# Substitutions in a minibinder designed against ribosomal protein L27

Target, eukaryotic 60S ribosomal protein L27: MVKFLKPNKAVVLLQGRFAGRKAVIVRSFDDGTRDRPYGHCLVAGIAKYPKKVIRKDSAKKTAKKSRVKAFIKLVNYNHIMPTRYTLDVDLKDVVSPDVLQSRDKKVTAAKETKKKLEERFKTGKNRWFFSKLRF

Starting binder, 83 residues: MRIDYDIKVSPEQRDKVKRVAKMLLGLYFKKEEILSLEVEPNPENPDYAYIILYLKEDENEETNELKKMYVYKRFNFLEKVLQ

Structure prediction before any mutation:
Amino acid sequence: MVKFLKPNKAVVLLQGRFAGRKAVIVRSFDDGTRDRPYGHCLVAGIAKYPKKVIRKDSAKKTAKKSRVKAFIKLVNYNHIMPTRYTLDVDLKDVVSPDVLQSRDKKVTAAKETKKKLEERFKTGKNRWFFSKLRF
Amino acid sequence: MRIDYDIKVSPEQRDKVKRVAKMLLGLYFKKEEILSLEVEPNPENPDYAYIILYLKEDENEETNELKKMYVYKRFNFLEKVLQ
Repeated sequence: MVKFLKPNKAVVLLQGRFAGRKAVIVRSFDDGTRDRPYGHCLVAGIAKYPKKVIRKDSAKKTAKKSRVKAFIKLVNYNHIMPTRYTLDVDLKDVVSPDVLQSRDKKVTAAKETKKKLEERFKTGKNRWFFSKLRF
Repeated sequence: MRIDYDIKVSPEQRDKVKRVAKMLLGLYFKKEEILSLEVEPNPENPDYAYIILYLKEDENEETNELKKMYVYKRFNFLEKVLQ
């Protein structure tokens, strides 16, 4: 198993639509699969980052700023950059390779992922993960 | 350990190379592992610059090879985002 590409490791995507976006590894396939005979992983990441929340914000304003849009993708190991950060959010029950086979399942999985990420963001934990990389 | 990279970058973006390189390296490497990072113009190719990195060596040679791979990935990505 590649040491740096384990579940809960935060990564940055290097190419595609979501290049530069932060994601977390949900499941790794170090030896590949039948359809993808190369190292790859299932990631859940941030399509739209939440806004900064301040202490003076009302509960309504805080909820609005805390919205996250998520994506779910299978990504080649060569197209991700590992980081020293982790994100311990339990996504195994809502995100699997099977959900990518159906548009309806993918939408449902993305919505459940969004809820879990929003809950984590509201705790104030993992602040680095919920911040957009600036170049 | 010394790592060199010839990065293609427009003169307008050259000032960003050191800052963004430090940021991308810091996503994986601790501050104390990055001994020095310098960016110099390429005198033969004005559209290129040299990145010169001195990185703390690990005792394990396999780990050092993996670190080199992580560095090259970051510099390759840096080149793309500064286009």

The site combined target strand residues, including Met81 and Pro82, with loop residues such as Phe4, Leu14, Arg84, Leu133 and Phe135. The binder's first helix lay against Phe135 and hydrogen-bonded to Arg84, while its second reached from Phe4 across Met81 to Leu14 and Phe135. All structures and outcomes below were computed, and none was confirmed by experiment.

## R19W

Binder Arg19, in the first helix, only grazed target Phe135. With tryptophan there, the mutant came out far behind the starting design in the prediction. It could not be placed reliably on the target, and so faint an original contact did not explain why.

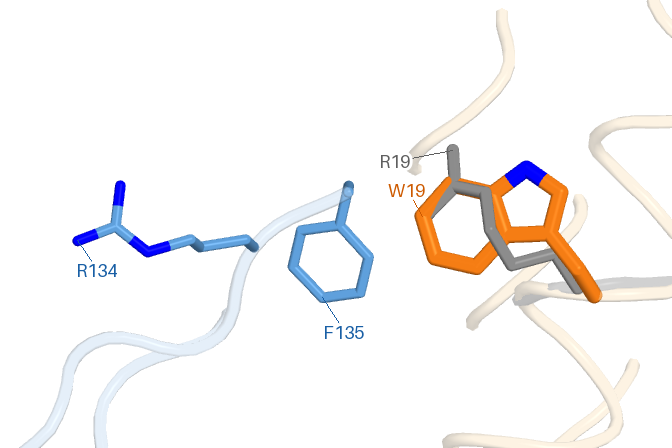
R19W near target Arg134 and Phe135, with the old side chain gray, the new one orange and target residues blue. Each close-up shows one of several predicted models, with close polar atoms joined by dashes; only those that persist from model to model count as bonds in the text.

## R74A

In the second helix, binder Arg74 rested on target Met81 and hydrogen-bonded to the Pro82 backbone. The alanine mutant came out ahead and became the current lead. Ala74 hardly reached Met81, but binder Tyr70 now lay against it, while binder Tyr28 and Leu66 lost packing on target Thr83 and Phe4, respectively. Removing a long, charged side chain may have let the helix settle better on this nonpolar patch.

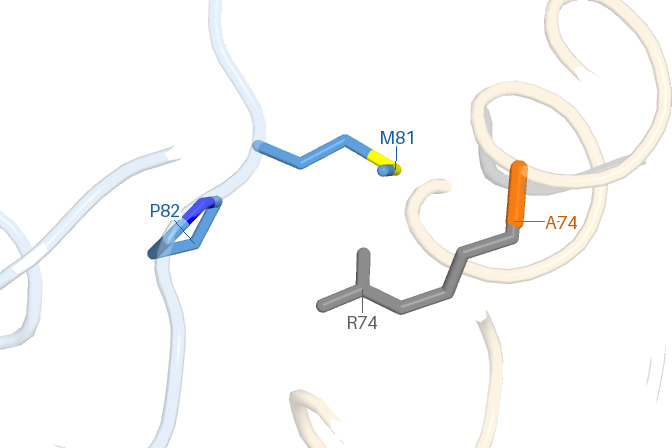
R74A beside target Met81 and Pro82.

## L66Y

Binder Leu66, also in the second helix, brushed target Met1 and Phe4. Tyrosine left the prediction about level, and the current lead stood. The ring packed on both residues and binder Tyr70 gained a hydrogen bond to the target's Pro82 backbone, but binder Tyr28 left Pro82, perhaps cancelling the gain.

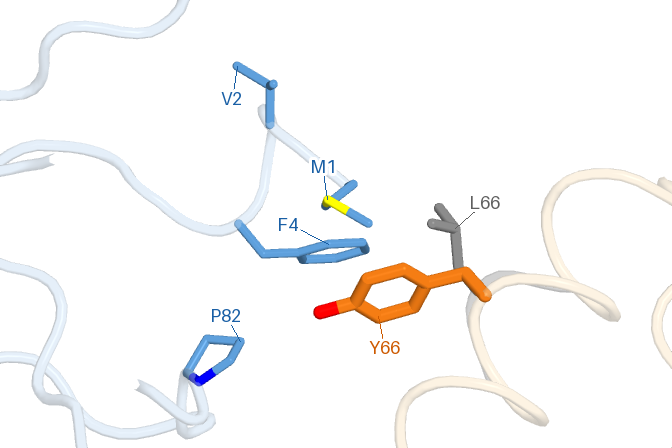
L66Y with target Met1, Val2, Phe4 and Pro82.

## V20R+L27R+F29P+F77M

Binder Val20 contacted target Phe135, Leu27 lay on target Thr83, Trp128 and Leu133, and Phe77 bridged target Leu14 and Phe135. Phe29, in a binder loop, skimmed target Arg84. The mutant fell far behind, with no dependable binding pose. Placing charges against hydrophobic surface was a plausible cause, though no substitution could be singled out.

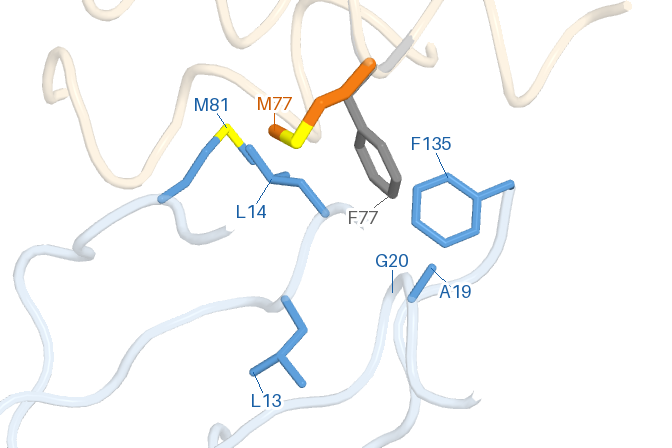
F77M, overlaid on the earlier design's pose, near target Leu14 and Phe135.

## K16R+F29V+Y70I+F77Y

Binder Lys16 and Phe29 made marginal contact with target Phe135 and Arg84, respectively; Tyr70 covered target Met81 and Pro82, and Phe77 met target Leu14 and Phe135. This combination came out behind. The packing persisted, and Arg16 and Tyr77 added hydrogen bonds to the target backbone at Phe135 and Gly20, respectively. The contacts offered no clear reason for the setback.

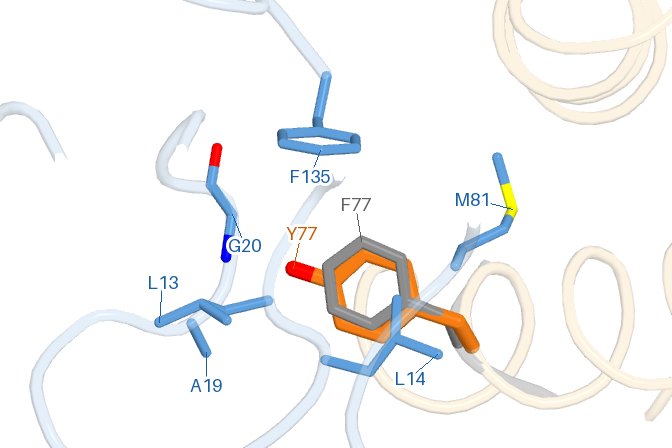
F77Y among target Leu14, Gly20 and Phe135.

## M23Q

Binder Met23, in the first helix, lay across target Leu133 and Phe135. The prediction put the glutamine mutant behind the current lead. Gln23 traded that packing for a hydrogen bond to the target's Arg134 backbone, suggesting that a polar amide was a poor replacement for nonpolar cover.

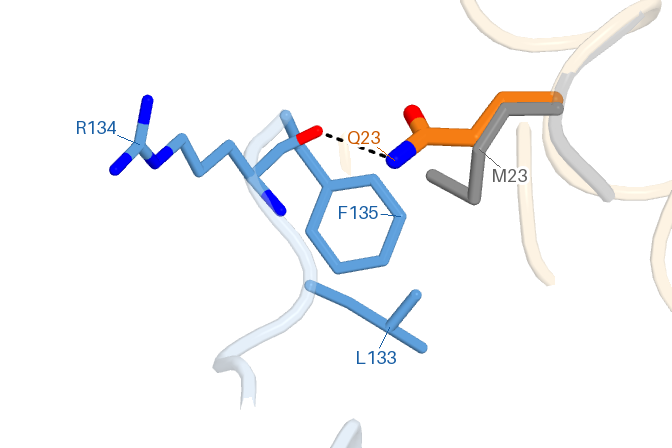
M23Q facing target Leu133, Arg134 and Phe135.

## M23Y

Tyrosine was next substituted for the same methionine against target Leu133 and Phe135. This mutant finished far behind. Tyr23 kept both contacts, but binder Leu27 lost Leu133 and binder Phe77 lost Phe135. The rigid ring probably crowded its neighbors, a cost that new Phe135 contacts from binder Arg19 and Leu24 did not offset.

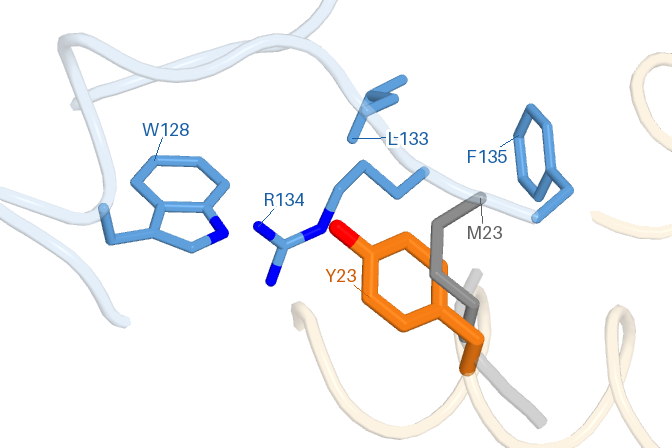
M23Y with target Trp128, Leu133, Arg134 and Phe135.

## K80Y

Binder Lys80, late in the second helix, just reached target Gln15. Tyrosine made no appreciable difference and was not kept. It merely skirted target Leu14 and Ala19, apparently burying too little surface to matter.

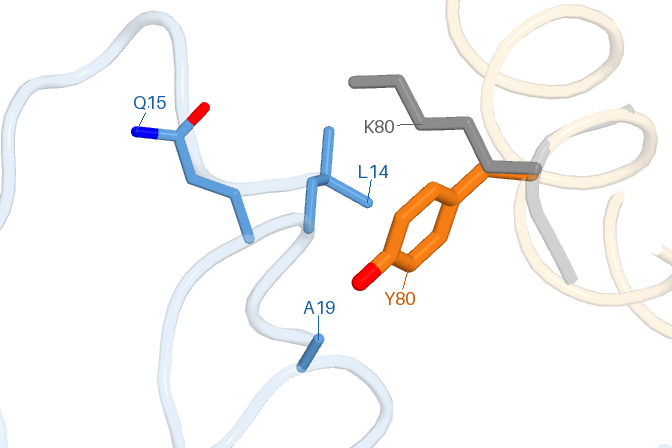
K80Y near target Leu14, Gln15 and Ala19.

## M23V

Valine replaced binder Met23, which spanned target Leu133 and Phe135. The mutant came out behind. Val23 reached only Phe135, and binder Phe77 lost its contact with that ring. Together, the substitutions here suggested a need for a side chain that was long and flexible as well as nonpolar.

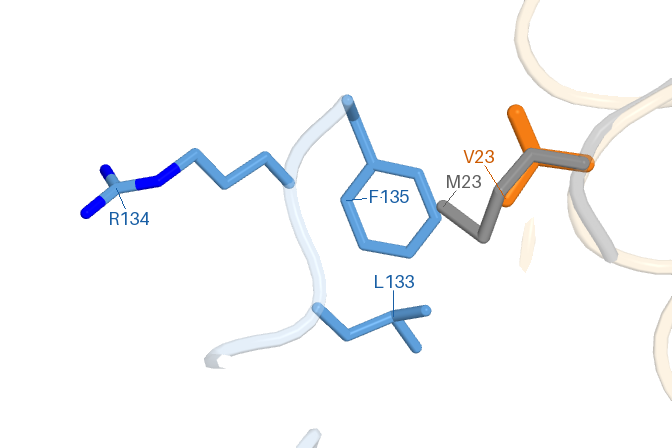
M23V beside target Leu133, Arg134 and Phe135.

## V20N+Y28V+F29W+K73R

Binder Val20 touched target Phe135, Tyr28 lay on target Phe4 and Pro82, and Phe29 grazed target Arg84. Binder Lys73 packed against target Leu14 and Asn78 and hydrogen-bonded to the backbone of Tyr77 and Ile80. The mutant moved ahead in the prediction, and all four substitutions entered the current lead.

Asn20, Trp29 and Arg73 retained their predecessors' contacts, with arginine well suited to donating hydrogen bonds to backbone carbonyls. Val28 took over from binder Tyr70 on target Met81, while binder Leu24 gained target Phe135 and Leu66 regained target Phe4. This repacking may have helped, but individual contributions were unresolved.

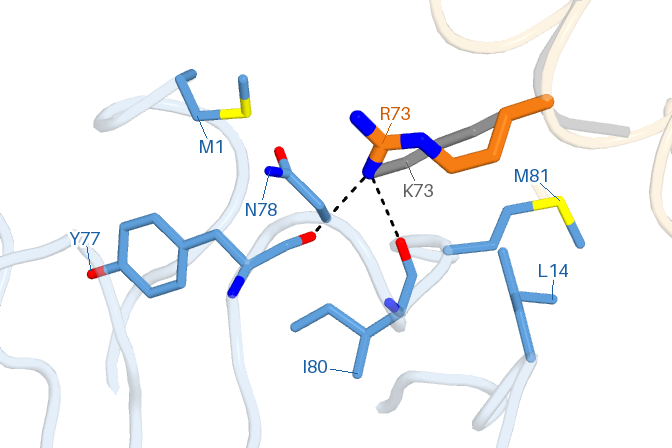
K73R with target Leu14, Tyr77, Asn78 and Ile80.

## N20S+V28R+L66E+R73Q

Binder Asn20 sat on target Phe135, Val28 on Met81, and Leu66 on Met1 and Phe4, while binder Arg73 bonded to the target backbone at Tyr77 and Ile80. The mutant ran roughly even with the current lead, which was retained. Ser20 kept its contact, Arg28 shifted to target Phe4, Glu66 made little contact, and Gln73 bonded instead to the target's Asn78 backbone. New packing on Met81 by binder residues 70, 73 and 74 may have balanced the losses.

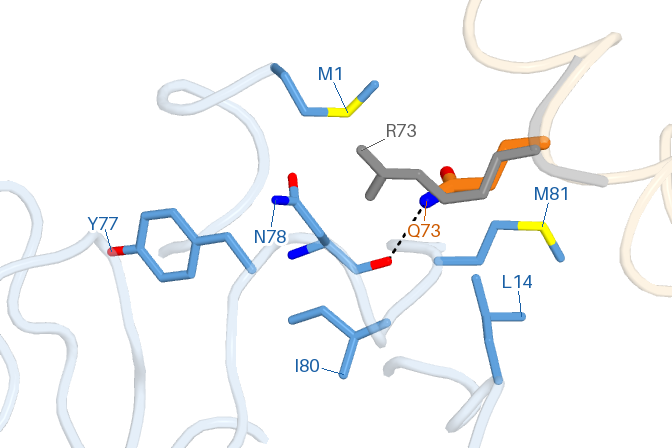
R73Q with target Tyr77, Asn78, Ile80 and Met81.

## F77N

Binder Phe77 joined the second helix to target Leu14 and Phe135. Asparagine sent the mutant far behind. Asn77 touched only Leu14, and binder Met23 and Val28 lost target Leu133 and Met81, respectively. A small polar side chain presumably could not fill the hydrophobic space the ring had occupied.

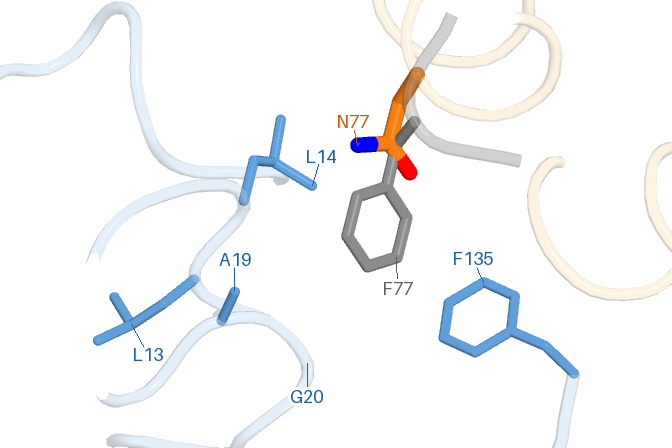
F77N between target Leu14 and Phe135.

## Y70M

Binder Tyr70 rested on target Phe4 and Pro82. With methionine the prediction was essentially unchanged, so tyrosine stayed. Met70 held Phe4 alone, but small gains elsewhere, including a hydrogen bond from binder Arg73 to target Asn78, possibly compensated.

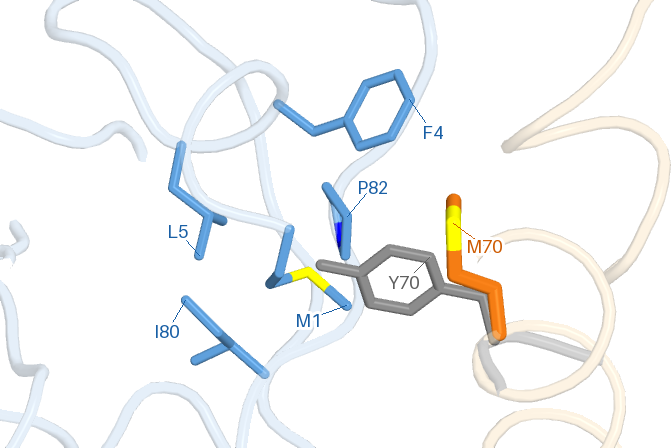
Y70M near target Phe4 and Pro82.

## K16R+N20D+M23F+K30R

Binder Lys16 grazed target Phe135, Asn20 packed on it, and Met23 covered both it and Leu133. Lys30, in a binder loop, lay against target Arg84. The mutant came out far behind. The first three positions kept their contacts, but Arg30 put positive charge close to Arg84. Repulsion, an acidic Asp20 against a hydrophobic ring, or aromatic bulk at position 23 could each have contributed.

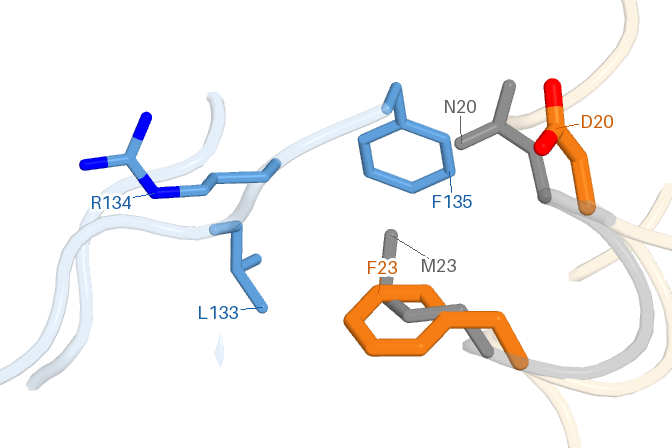
M23F and N20D facing target Leu133, Arg134 and Phe135.

## L24S

Binder Leu24, in the first helix, packed against target Phe135. The serine mutant trailed by a wide margin. Ser24 scarcely reached the ring, and binder Met23 lost target Leu133, consistent with a gap opening in the hydrophobic center of the interface.

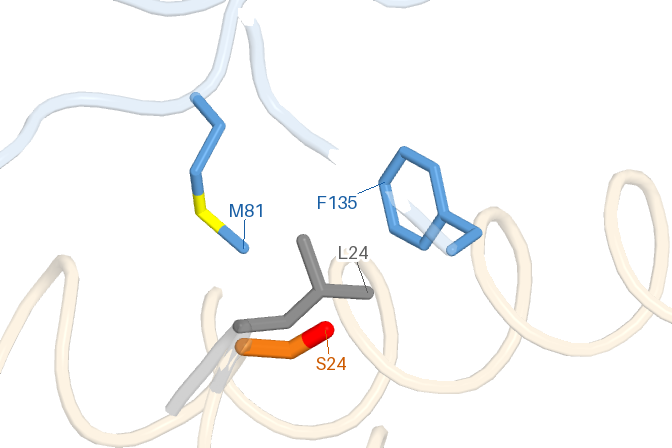
L24S with target Met81 and Phe135.

## N20M

Binder Asn20 lay against target Phe135. Methionine came out behind in the prediction. It preserved that contact, but binder Met23 lost target Leu133, so the longer side chain may have disturbed the neighboring packing without adding any.

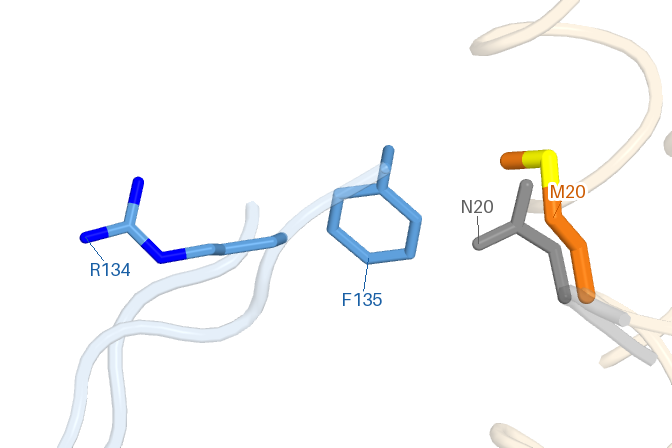
N20M beside target Arg134 and Phe135.

## L24F+L27V+V71A+K80R

Binder Leu24 contacted target Phe135, and binder Leu27 lay on target Thr83, Trp128 and Leu133. Binder Val71 and Lys80 had no consistent target partners. The mutant came out ahead and became the current lead.

Phe24 reached target Val12, Leu14, Met81, Leu133 and Phe135. Val27 gave up Leu133, as did binder Met23, but kept its other packing and its backbone hydrogen bond with target Arg84. Arg80 bonded to the target's Leu14 backbone, and Ala71 stayed clear of the interface. Filling the hydrophobic hollow with Phe24 was an attractive explanation, although that substitution was never tested alone.

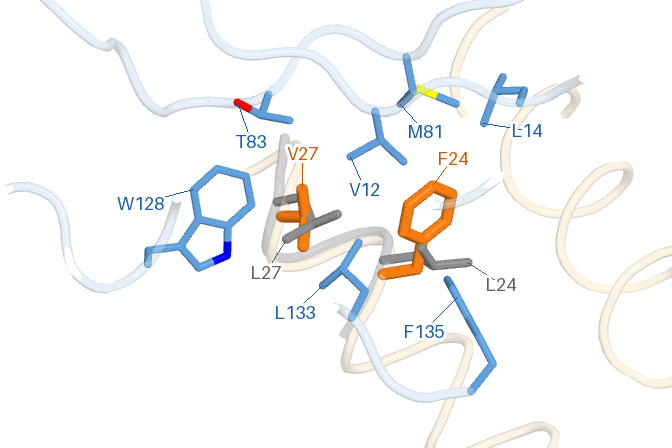
L27V and L24F among target Val12, Leu14, Met81, Thr83, Trp128, Leu133 and Phe135.

## The resulting design and what the site favored

The best design combined R74A, V20N+Y28V+F29W+K73R and L24F+L27V+V71A+K80R. It came out far ahead of the start, with a confidently predicted interface.

Final binder: MRIDYDIKVSPEQRDKVKRNAKMFLGVVWKKEEILSLEVEPNPENPDYAYIILYLKEDENEETNELKKMYAYRAFNFLERVLQ

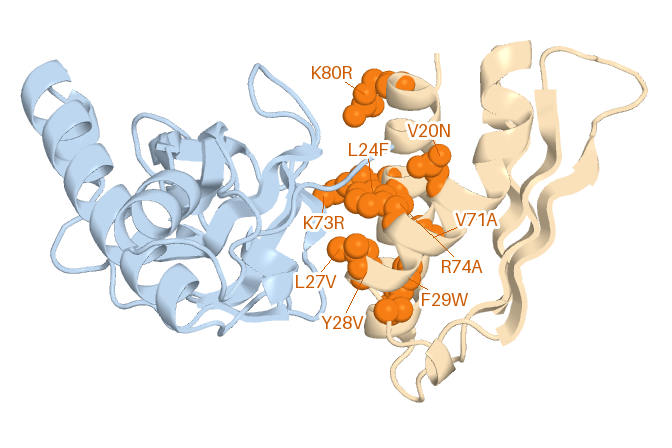
The final complex, with the target pale blue, the binder pale orange and side chains that differ from the start as orange spheres.

The predictions favored a hydrophobic cluster around target Leu14, Met81, Leu133 and Phe135, built from a flexible methionine at binder position 23 and large nonpolar side chains at 24 and 77, both phenylalanine in the best design. Binder Leu78 and Val81 completed the packing on Phe135. Around this cluster, the best design used binder residues 26 and 27 for backbone hydrogen bonds to target Arg84, arginines at 73 and 80 for bonds to the target backbone, and compact side chains at 20, 27 and 28. Alanine was preferred to arginine at 74, while 66 and 70 tolerated other hydrophobic residues.

The predictions disfavored small polar residues at binder positions 24 and 77, glutamine, valine or tyrosine at 23, tryptophan at 19 and methionine at 20. Charges against the hydrophobic patch and an arginine at 30, beside target Arg84, were also suspect, though they appeared only in combinations. Added hydrogen bonds did not reliably make up for lost nonpolar packing.